# Changing a minibinder against 5-formyltetrahydrofolate cyclo-ligase

The starting design is a 63-residue minibinder that lays its second strand alongside a strand of the target, 5-formyltetrahydrofolate cyclo-ligase from Eubacteriales. All structures and binding effects here are predictions rather than measurements, and may be mistaken.

Target: MDKKKLRKHYLDMRNAMEPSEVEQKSKCIIKKLLNCQIYKMSNTIMAYVDFRNEVKTRDFIRYALGDGKRVAVPITDLQSKALTVSEVRDIDHELCKSNYGIMEPKEGYIRKLDPYELDLILVPGIVFDTRGYRIGYGGGYFDRFLKNIRPDARTVGICFDFQVIDKIKEESFDRPVHMIITEERIIGYEYSR

Starting design: MVKEVKYIPANENWEDKIAKHMPEFLEKARKEYPGFKGKPKSYDVRPAPGGYLKVTYSADPNN

Backbone model:
């Protein structure tokens, strides 16, 4: 199936969710994540800052900071088509809305962090499959970024359960996530290398 | 696809149980399907009635 058609279809479904449904399911998903060993064993976490009807992450970031974790948020460089990460220490005061509507660190609060320091990465996506492959927003930013993390770092896709399908046609360079968490379930993978 | 379902009390550490059960699942699968590669292998955990978690183990014998 055409990835562009899948992306549009699932974005339309997610856009149709009521705000209260997004809020309720996000709380359920984050509660599951906080109780997983993948979170408890991490010290330095990259988390996206939610946009539109993505699973909400601000309460997670606030909790993780209070739980003694280091948390980094992405900064998008449109010219180089790259993600960098910046440590946030106060989610409520250090971010502002960019020209693209995404919350990013304010000037003076950029604390670039080496991706090799990350233990856990929360990965957004529009569609996931039950093997951990995903369809993102189309720019390849996360795929390129993930080449720079430690081999033992863990990746978790968080999404609503309707966004999980049986199979996506993956490309040879695609990297599946280690775990998917939805409001309905947790799906984990073990790879033999 | 090879699958097995187990129920774990919700007040127990399901991650510890999966670490124990997954090797047992794969051993049974290898006996049933000689030449079984078992990749990718996965688990699916969700709530079940009566204070349990339903855990489904999966592996693709052809992948």
């Amino acid at each position: 199936m055409d990835k562009k058609k899948l992306r549009k279809h699932y974005l339309d479904m997610r856009n149709a969710m009521e705000p209260s449904e997004v809020e309720q399911k996000s709380k359920c998903i984050i509660k599951k994540l906080l109780n997983c060993q993948i979170y408890k064993m991490s010290n330095t976490i990259m988390a996206y800052v939610d946009f539109r009807n993505e699973v909400k992450t601000r309460d997670f970031i606030r909790y993780a900071l209070g739980d003694g974790k280091r948390v980094a948020v992405p900064i998008t460089d449109l010219q180089s088509k790259a993600l960098t990460v910046s440590e946030v220490r106060d989610i409520d005061h250090e971010l502002c809305k960019s020209n693209y509507g995404i919350m990013e660190p304010k000037e003076g609060y950029i604390r670039k962090l080496d991706p090799y320091e990350l233990d856990l990465i929360l990965v957004p996506g529009i569609v996931f499959d039950t093997r951990g492959y995903r369809i993102g927003y189309g720019g390849g930013y996360f795929d390129r970024f993930l080449k720079n993390i430690r081999p033992d770092a863990r990746t978790v896709g968080i999404c609503f359960d309707f966004q999980v399908i049986d199979k996506i046609k993956e490309e040879s360079f695609d990297r599946p996530v280690h775990m998917i968490i939805t409001e309905e379930r947790i799906i984990g993978y073990e790879y033999s290398r | 696809m090879v699958k097995e379902v187990k129920y774990i009390p919700a007040n127990e550490n399901w991650e510890d149980k999966i670490a124990k059960h997954m090797p047992e699942f794969l051993e049974k699968a290898r006996k049933e399907y000689p030449g079984f590669k078992g990749k990718p292998k996965s688990y699916d955990v969700r709530p079940a009635p009566g204070g349990y978690l339903k855990v489904t183990y999966s592996a693709d014998p052809n992948n």

Binder residues K41, Y43 and V45 form backbone hydrogen bonds with target residues E190, G188 and I186, respectively. Binder S42 rests against target Y189. Target R185 makes a salt bridge with binder D44 and also lies against the like-charged binder R46.

From the binder's first helix, W14 contacts target I186, while E15 meets target C36 and Q37 and hydrogen-bonds to the Q37 backbone.

Each candidate is built from and compared with the baseline, the best design so far. Changes always refer to binder residues.

## E15→N + D44→Y

This candidate is much less likely to bind, by the model, and has no reliable pose. Asparagine may be too short to reach the backbone of target Q37, and tyrosine cannot replace the salt bridge to target R185.

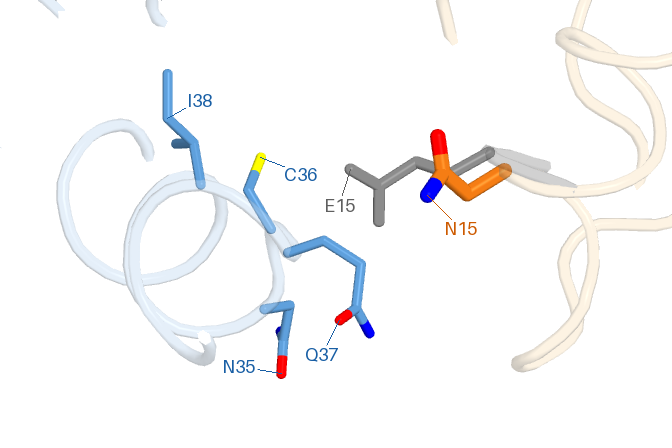
E15→N near target C36 and Q37, overlaid on the baseline pose, with the old side chain gray, the new one orange and target residues blue. In every panel, a dashed line is a polar contact in that particular model; some don't hold up in repeat predictions, and the text doesn't count them.

## K39→S + K41→M + R46→E

Predicted binding is sharply reduced, and the binder's position becomes uncertain. Loop residue K39 only grazes target S192 in the baseline, while K41 offers a positive charge beside target E190. Glutamate at 46 looks a natural partner for target R185, but any benefit fails to show in this combination.

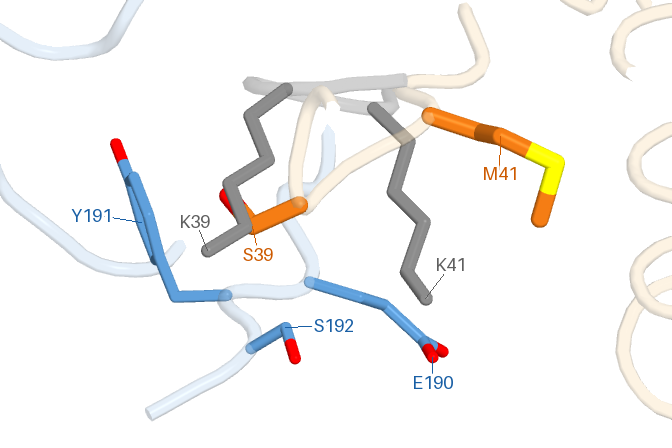
K41→M and K39→S near target E190 and S192, overlaid on the baseline pose.

## Y43→V + V45→L

The model finds binding far less likely and settles on no dependable arrangement. Both positions pair with the target strand through the backbone, which the new residues could still do in principle. However, valine lacks the ring that lies over target G188, and leucine favors strands less than valine does.

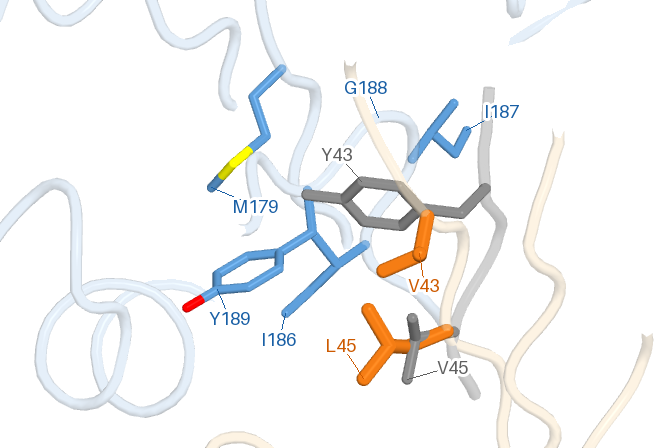
Y43→V and V45→L with target I186 and G188.

## E15→S + K41→Y + R46→W

Predicted binding falls steeply, leaving no trustworthy pose. Serine probably cannot span the gap to target Q37, and bulky rings replace flexible side chains beside target E190 and R185. Any of these could be responsible.

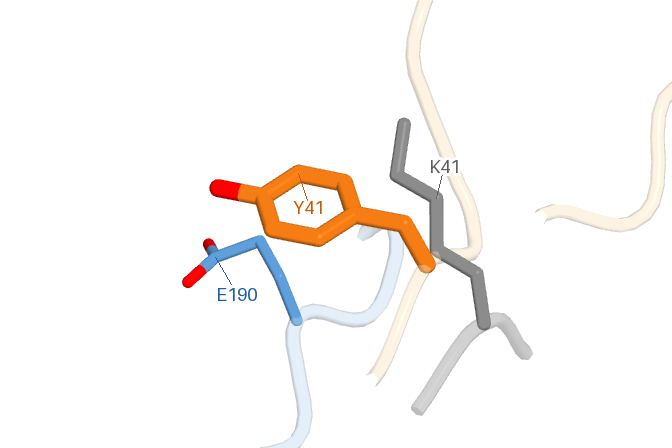
K41→Y beside target E190.

## P23→K + D44→E + Y57→F

Predicted binding is improved. E44 keeps the salt bridge to target R185 and now also nestles against it, plausibly because glutamate is one methylene longer than aspartate.

Positions 23, in the first helix, and 57, in the third strand, have no lasting target contact before or after. Removing a helical proline might steady the fold, so the gain cannot be assigned to E44 alone. All three changes enter the baseline.

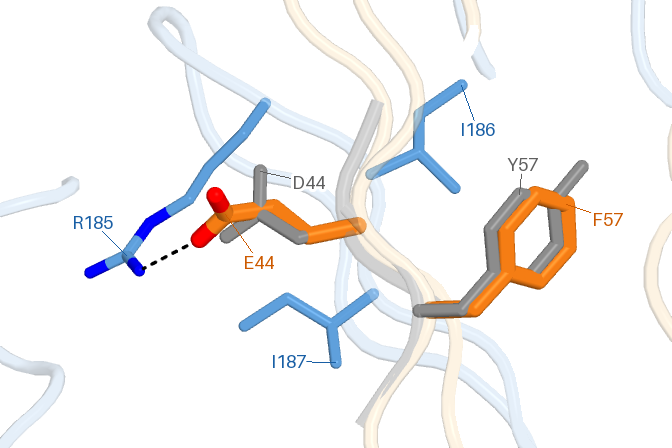
D44→E and Y57→F, with target R185, I186 and I187.

## E15→L + K41→Y

By the model, this pair is much less likely to bind. L15 still touches target C36 and Q37, but its nonpolar side chain cannot make the hydrogen bond. Binder W14 also loses a contact it has with target C36 in this baseline.

Y41 keeps the backbone bond to target E190, and both it and binder K39 now lean on that residue. The added contact apparently fails to offset what is lost.

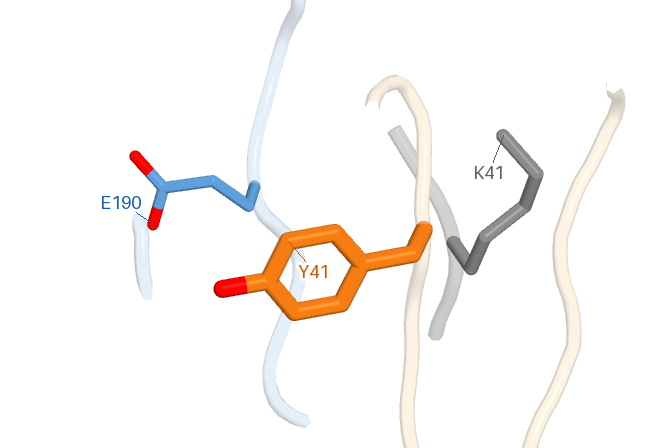
K41→Y next to target E190.

## Y43→N + E44→D

Predicted binding is greatly reduced, and the binder cannot be placed with confidence. Aspartate at 44 forms a salt bridge with target R185 in the starting design, so suspicion falls more on asparagine, a poor strand former that removes the ring over target G188.

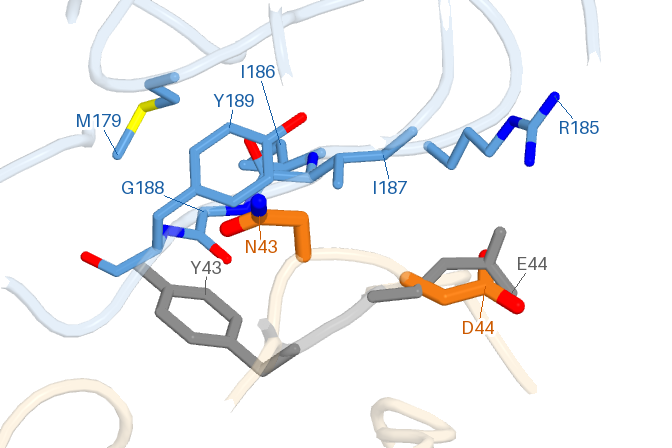
Y43→N and E44→D near target G188 and R185, overlaid on the baseline pose.

## K41→E + Y43→K + V45→A

Binding becomes far less likely in the model, with no convincing pose. All three positions pair with the target strand. Glutamate may repel target E190, lysine replaces the ring at target G188, and alanine gives up valine's preference for strands opposite target I186.

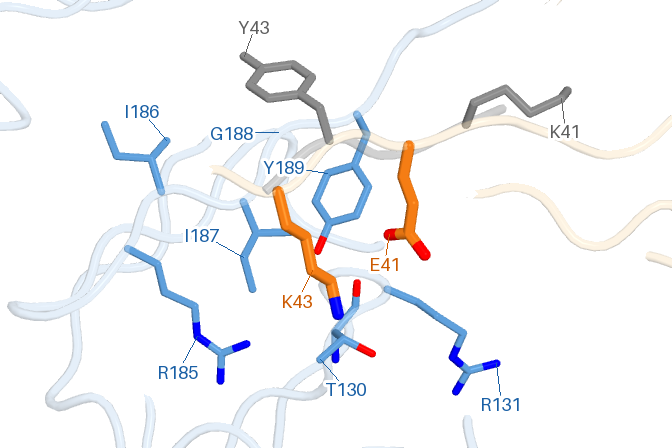
Y43→K and K41→E, with target G188 and Y189, overlaid on the baseline pose.

## P40→T + K41→A + R46→N

This candidate shows a large drop in predicted binding. A41 retains the backbone bond to target E190, loop residue T40 newly brushes target E190 and Y191, and binder V45 gains contact with target I186. But N46 only skims target E184 and R185, whereas arginine lies against R185. That lost surface may matter more than the relief from like charges.

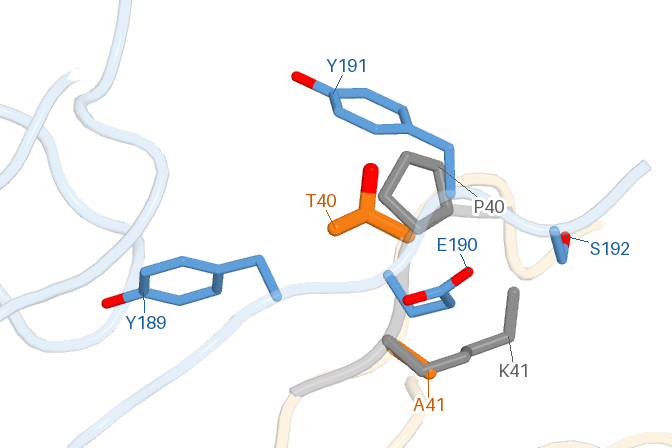
K41→A and P40→T near target E190 and Y191.

## E44→K + P47→I

Predicted binding is heavily reduced, and no clear pose emerges. Lysine turns the salt bridge with target R185 into a likely repulsion. P47 only grazes target E184, though replacing it could alter the shape of the binder's strand.

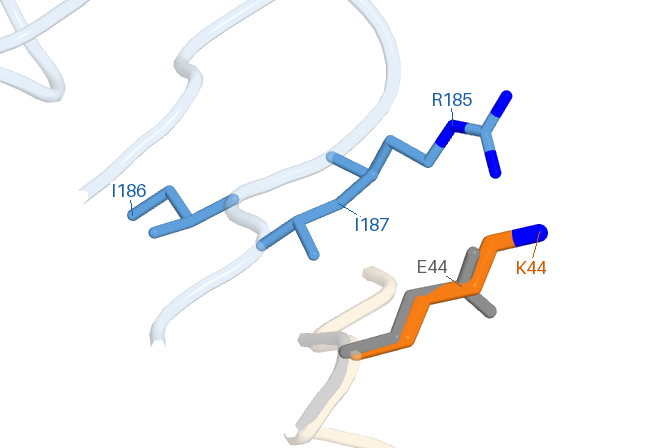
E44→K near target R185, overlaid on the baseline pose.

## P40→H + Y52→K

The design is now more likely to bind, by the model. Neither loop position 40 nor position 52 in the third strand holds a steady target contact before or after, so contacts do not explain the gain. Both changes are carried forward. In the new baseline, binder K41 only lightly touches the target.

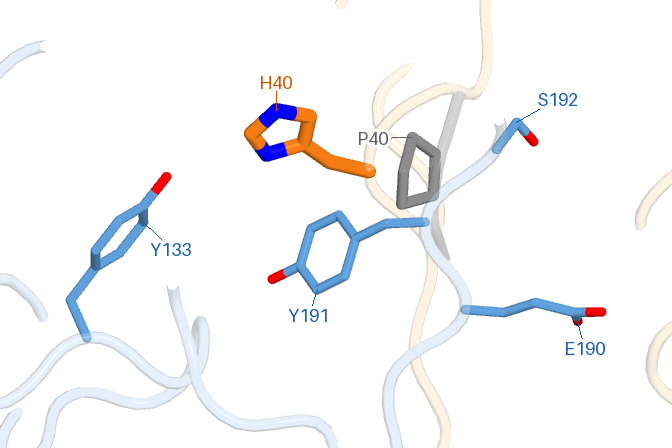
P40→H, with target E190, Y191 and S192.

## S42→E + V45→F + R46→Q

Predicted binding suffers a large loss, and the pose is uncertain. Small side chains give way to larger ones beside target Y189 and I186, which may crowd the paired strands. Glutamine also replaces the arginine that rests on target R185.

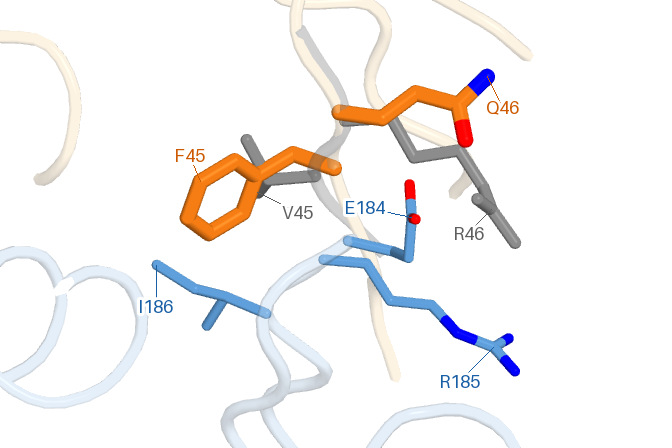
V45→F and R46→Q near target I186 and R185, overlaid on the baseline pose.

## M22→R + E44→R

The model makes this candidate much less likely to bind and cannot place it reliably. Helix residue M22 has no regular target contact in the baseline. Arginine at 44, like lysine earlier, puts a positive charge where target R185 appears to favor an acid.

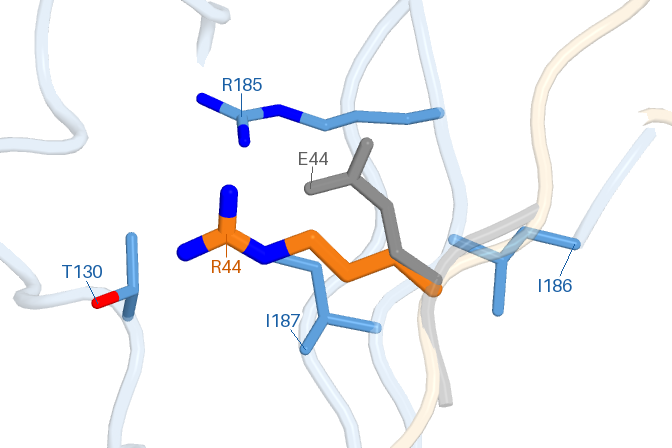
E44→R near target R185, overlaid on the baseline pose.

## E15→Q + R46→Y

Predicted binding is strongly reduced. Q15 preserves the contacts with target C36 and Q37, including the hydrogen bond, and Y46 both touches and hydrogen-bonds to target R185. Meanwhile, binder E44 shifts its packing from target R185 to I187. That shift, or the missing charge at 15, might contribute, but the contacts hardly account for so large a loss.

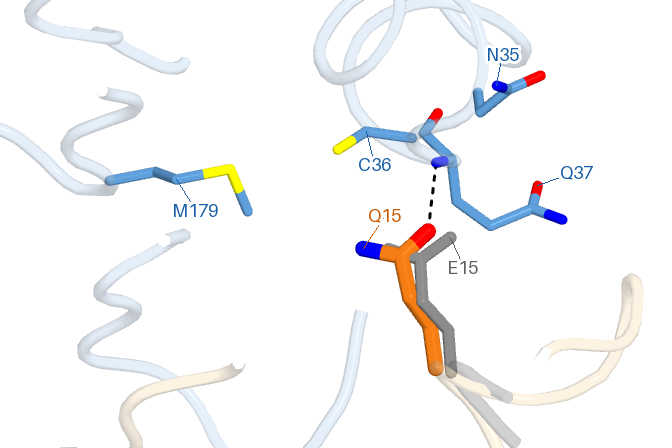
Q15 in place of E15, near target C36 and Q37.

## K41→N + Y43→Q

This pair is less likely to bind, according to the model. The light contacts of position 41 with target G188, Y189 and E190 shrink to Y189 alone. Q43 keeps both the backbone bond and the contact with target G188, so a ring is not essential for pairing, though it may provide a better surface.

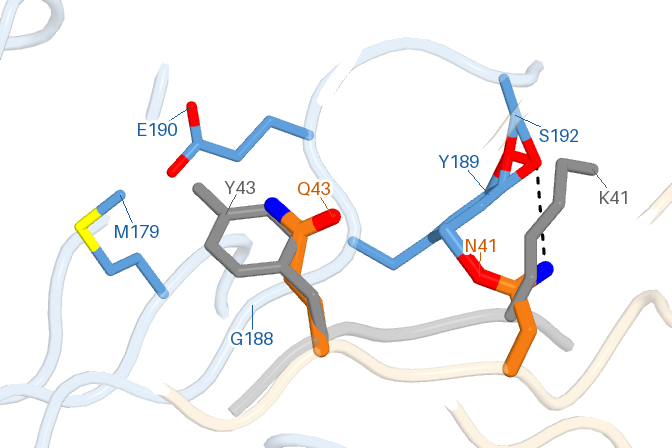
Y43→Q and K41→N with target G188, Y189 and E190.

## W14→F + K41→R + V45→I

Predicted binding is essentially unchanged. R41 restores the backbone bond to target E190 and adds packing and a salt bridge. I45 keeps its backbone bond to target I186 and now presses against it, while binder K39 gains a backbone bond to target S192.

The smaller F14, however, loses tryptophan's contacts with target C36 and I186 and only grazes target N35. Gains and losses may cancel, and the baseline stays.

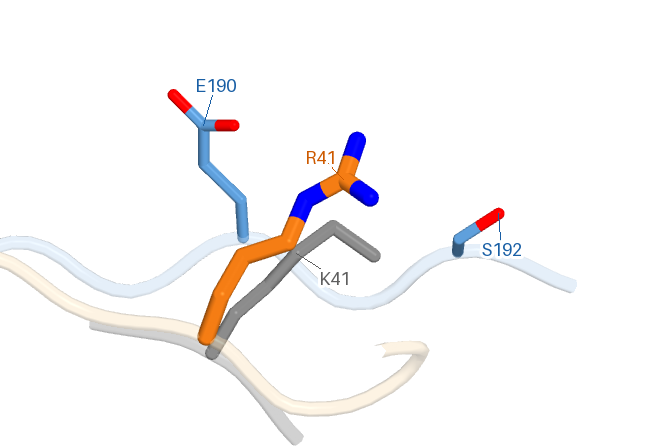
K41→R with target E190 and S192.

## M22→I + R46→M

Here predicted binding is reduced. I22 picks up a faint contact with target Y191, but M46 makes only glancing contact with target E184 and R185. A long, uncharged side chain does not reproduce arginine's fit in this candidate.

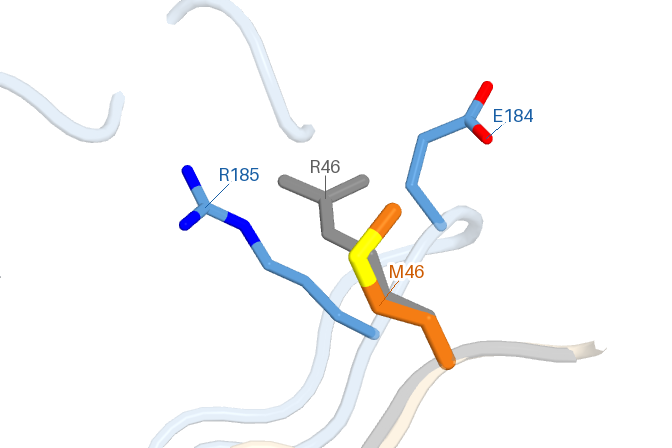
R46→M near target E184 and R185.

## K39→L + R46→S

By the model, binding is less likely. Position 39 goes from no steady contact to brushing target E190, Y191 and S192, while the short S46 gives up close contact with target R185. Arginine groups can stack despite their shared charge, especially near an acid such as binder E44, which may help explain the results at 46.

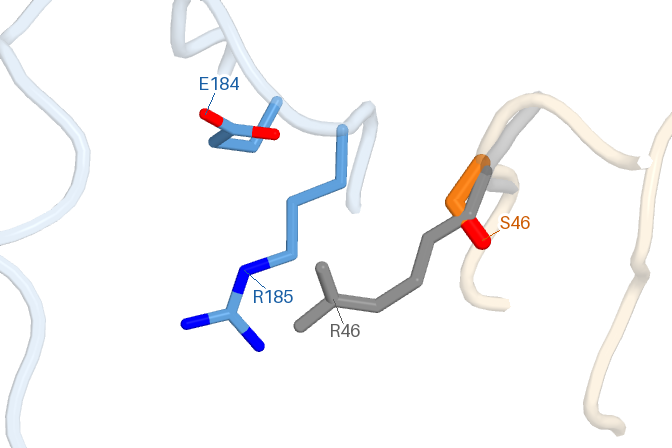
R46→S near target E184 and R185.

## What this target wants from a binder

The best design carries P23→K + P40→H + D44→E + Y52→K + Y57→F. It has a confidently predicted interface and is far more likely to bind than the starting design, by the model.

Final design: MVKEVKYIPANENWEDKIAKHMKEFLEKARKEYPGFKGKHKSYEVRPAPGGKLKVTFSADPNN

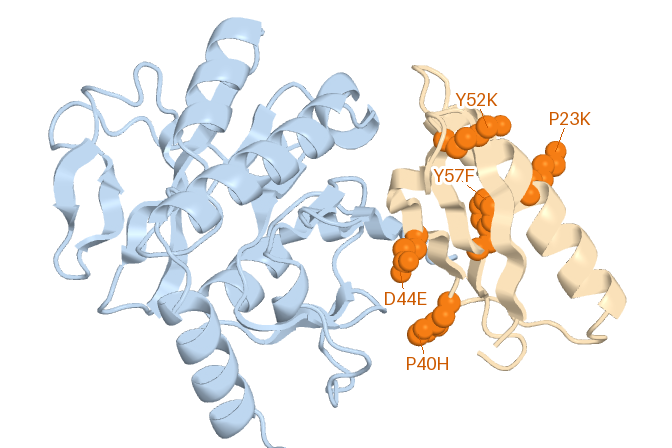
The final complex, with the target pale blue, the binder pale orange and side chains that differ from the start as orange spheres.

The predictions favor a binder strand paired with the target's, with backbone bonds from Y43 to target G188 and from V45 to target I186. Strand-friendly side chains seem to suit both: tyrosine at 43, and valine or perhaps isoleucine at 45. The small S42 sits against target Y189. Beside target R185, the favored pair is glutamate at 44 and arginine at 46.

On the binder's helix, the predictions favor a large ring at 14 to reach target C36 and I186, and glutamate at 15 to bond with the Q37 backbone. Position 41 appears best left positive. Positions without steady target contact deserve attention too, since changes there accompany both predicted gains.

The model argues against a positive charge at 44 and against replacing E15, Y43 or R46, even when the new residue adds a contact or removes an apparent repulsion. Because every candidate combines changes, these preferences remain inferences.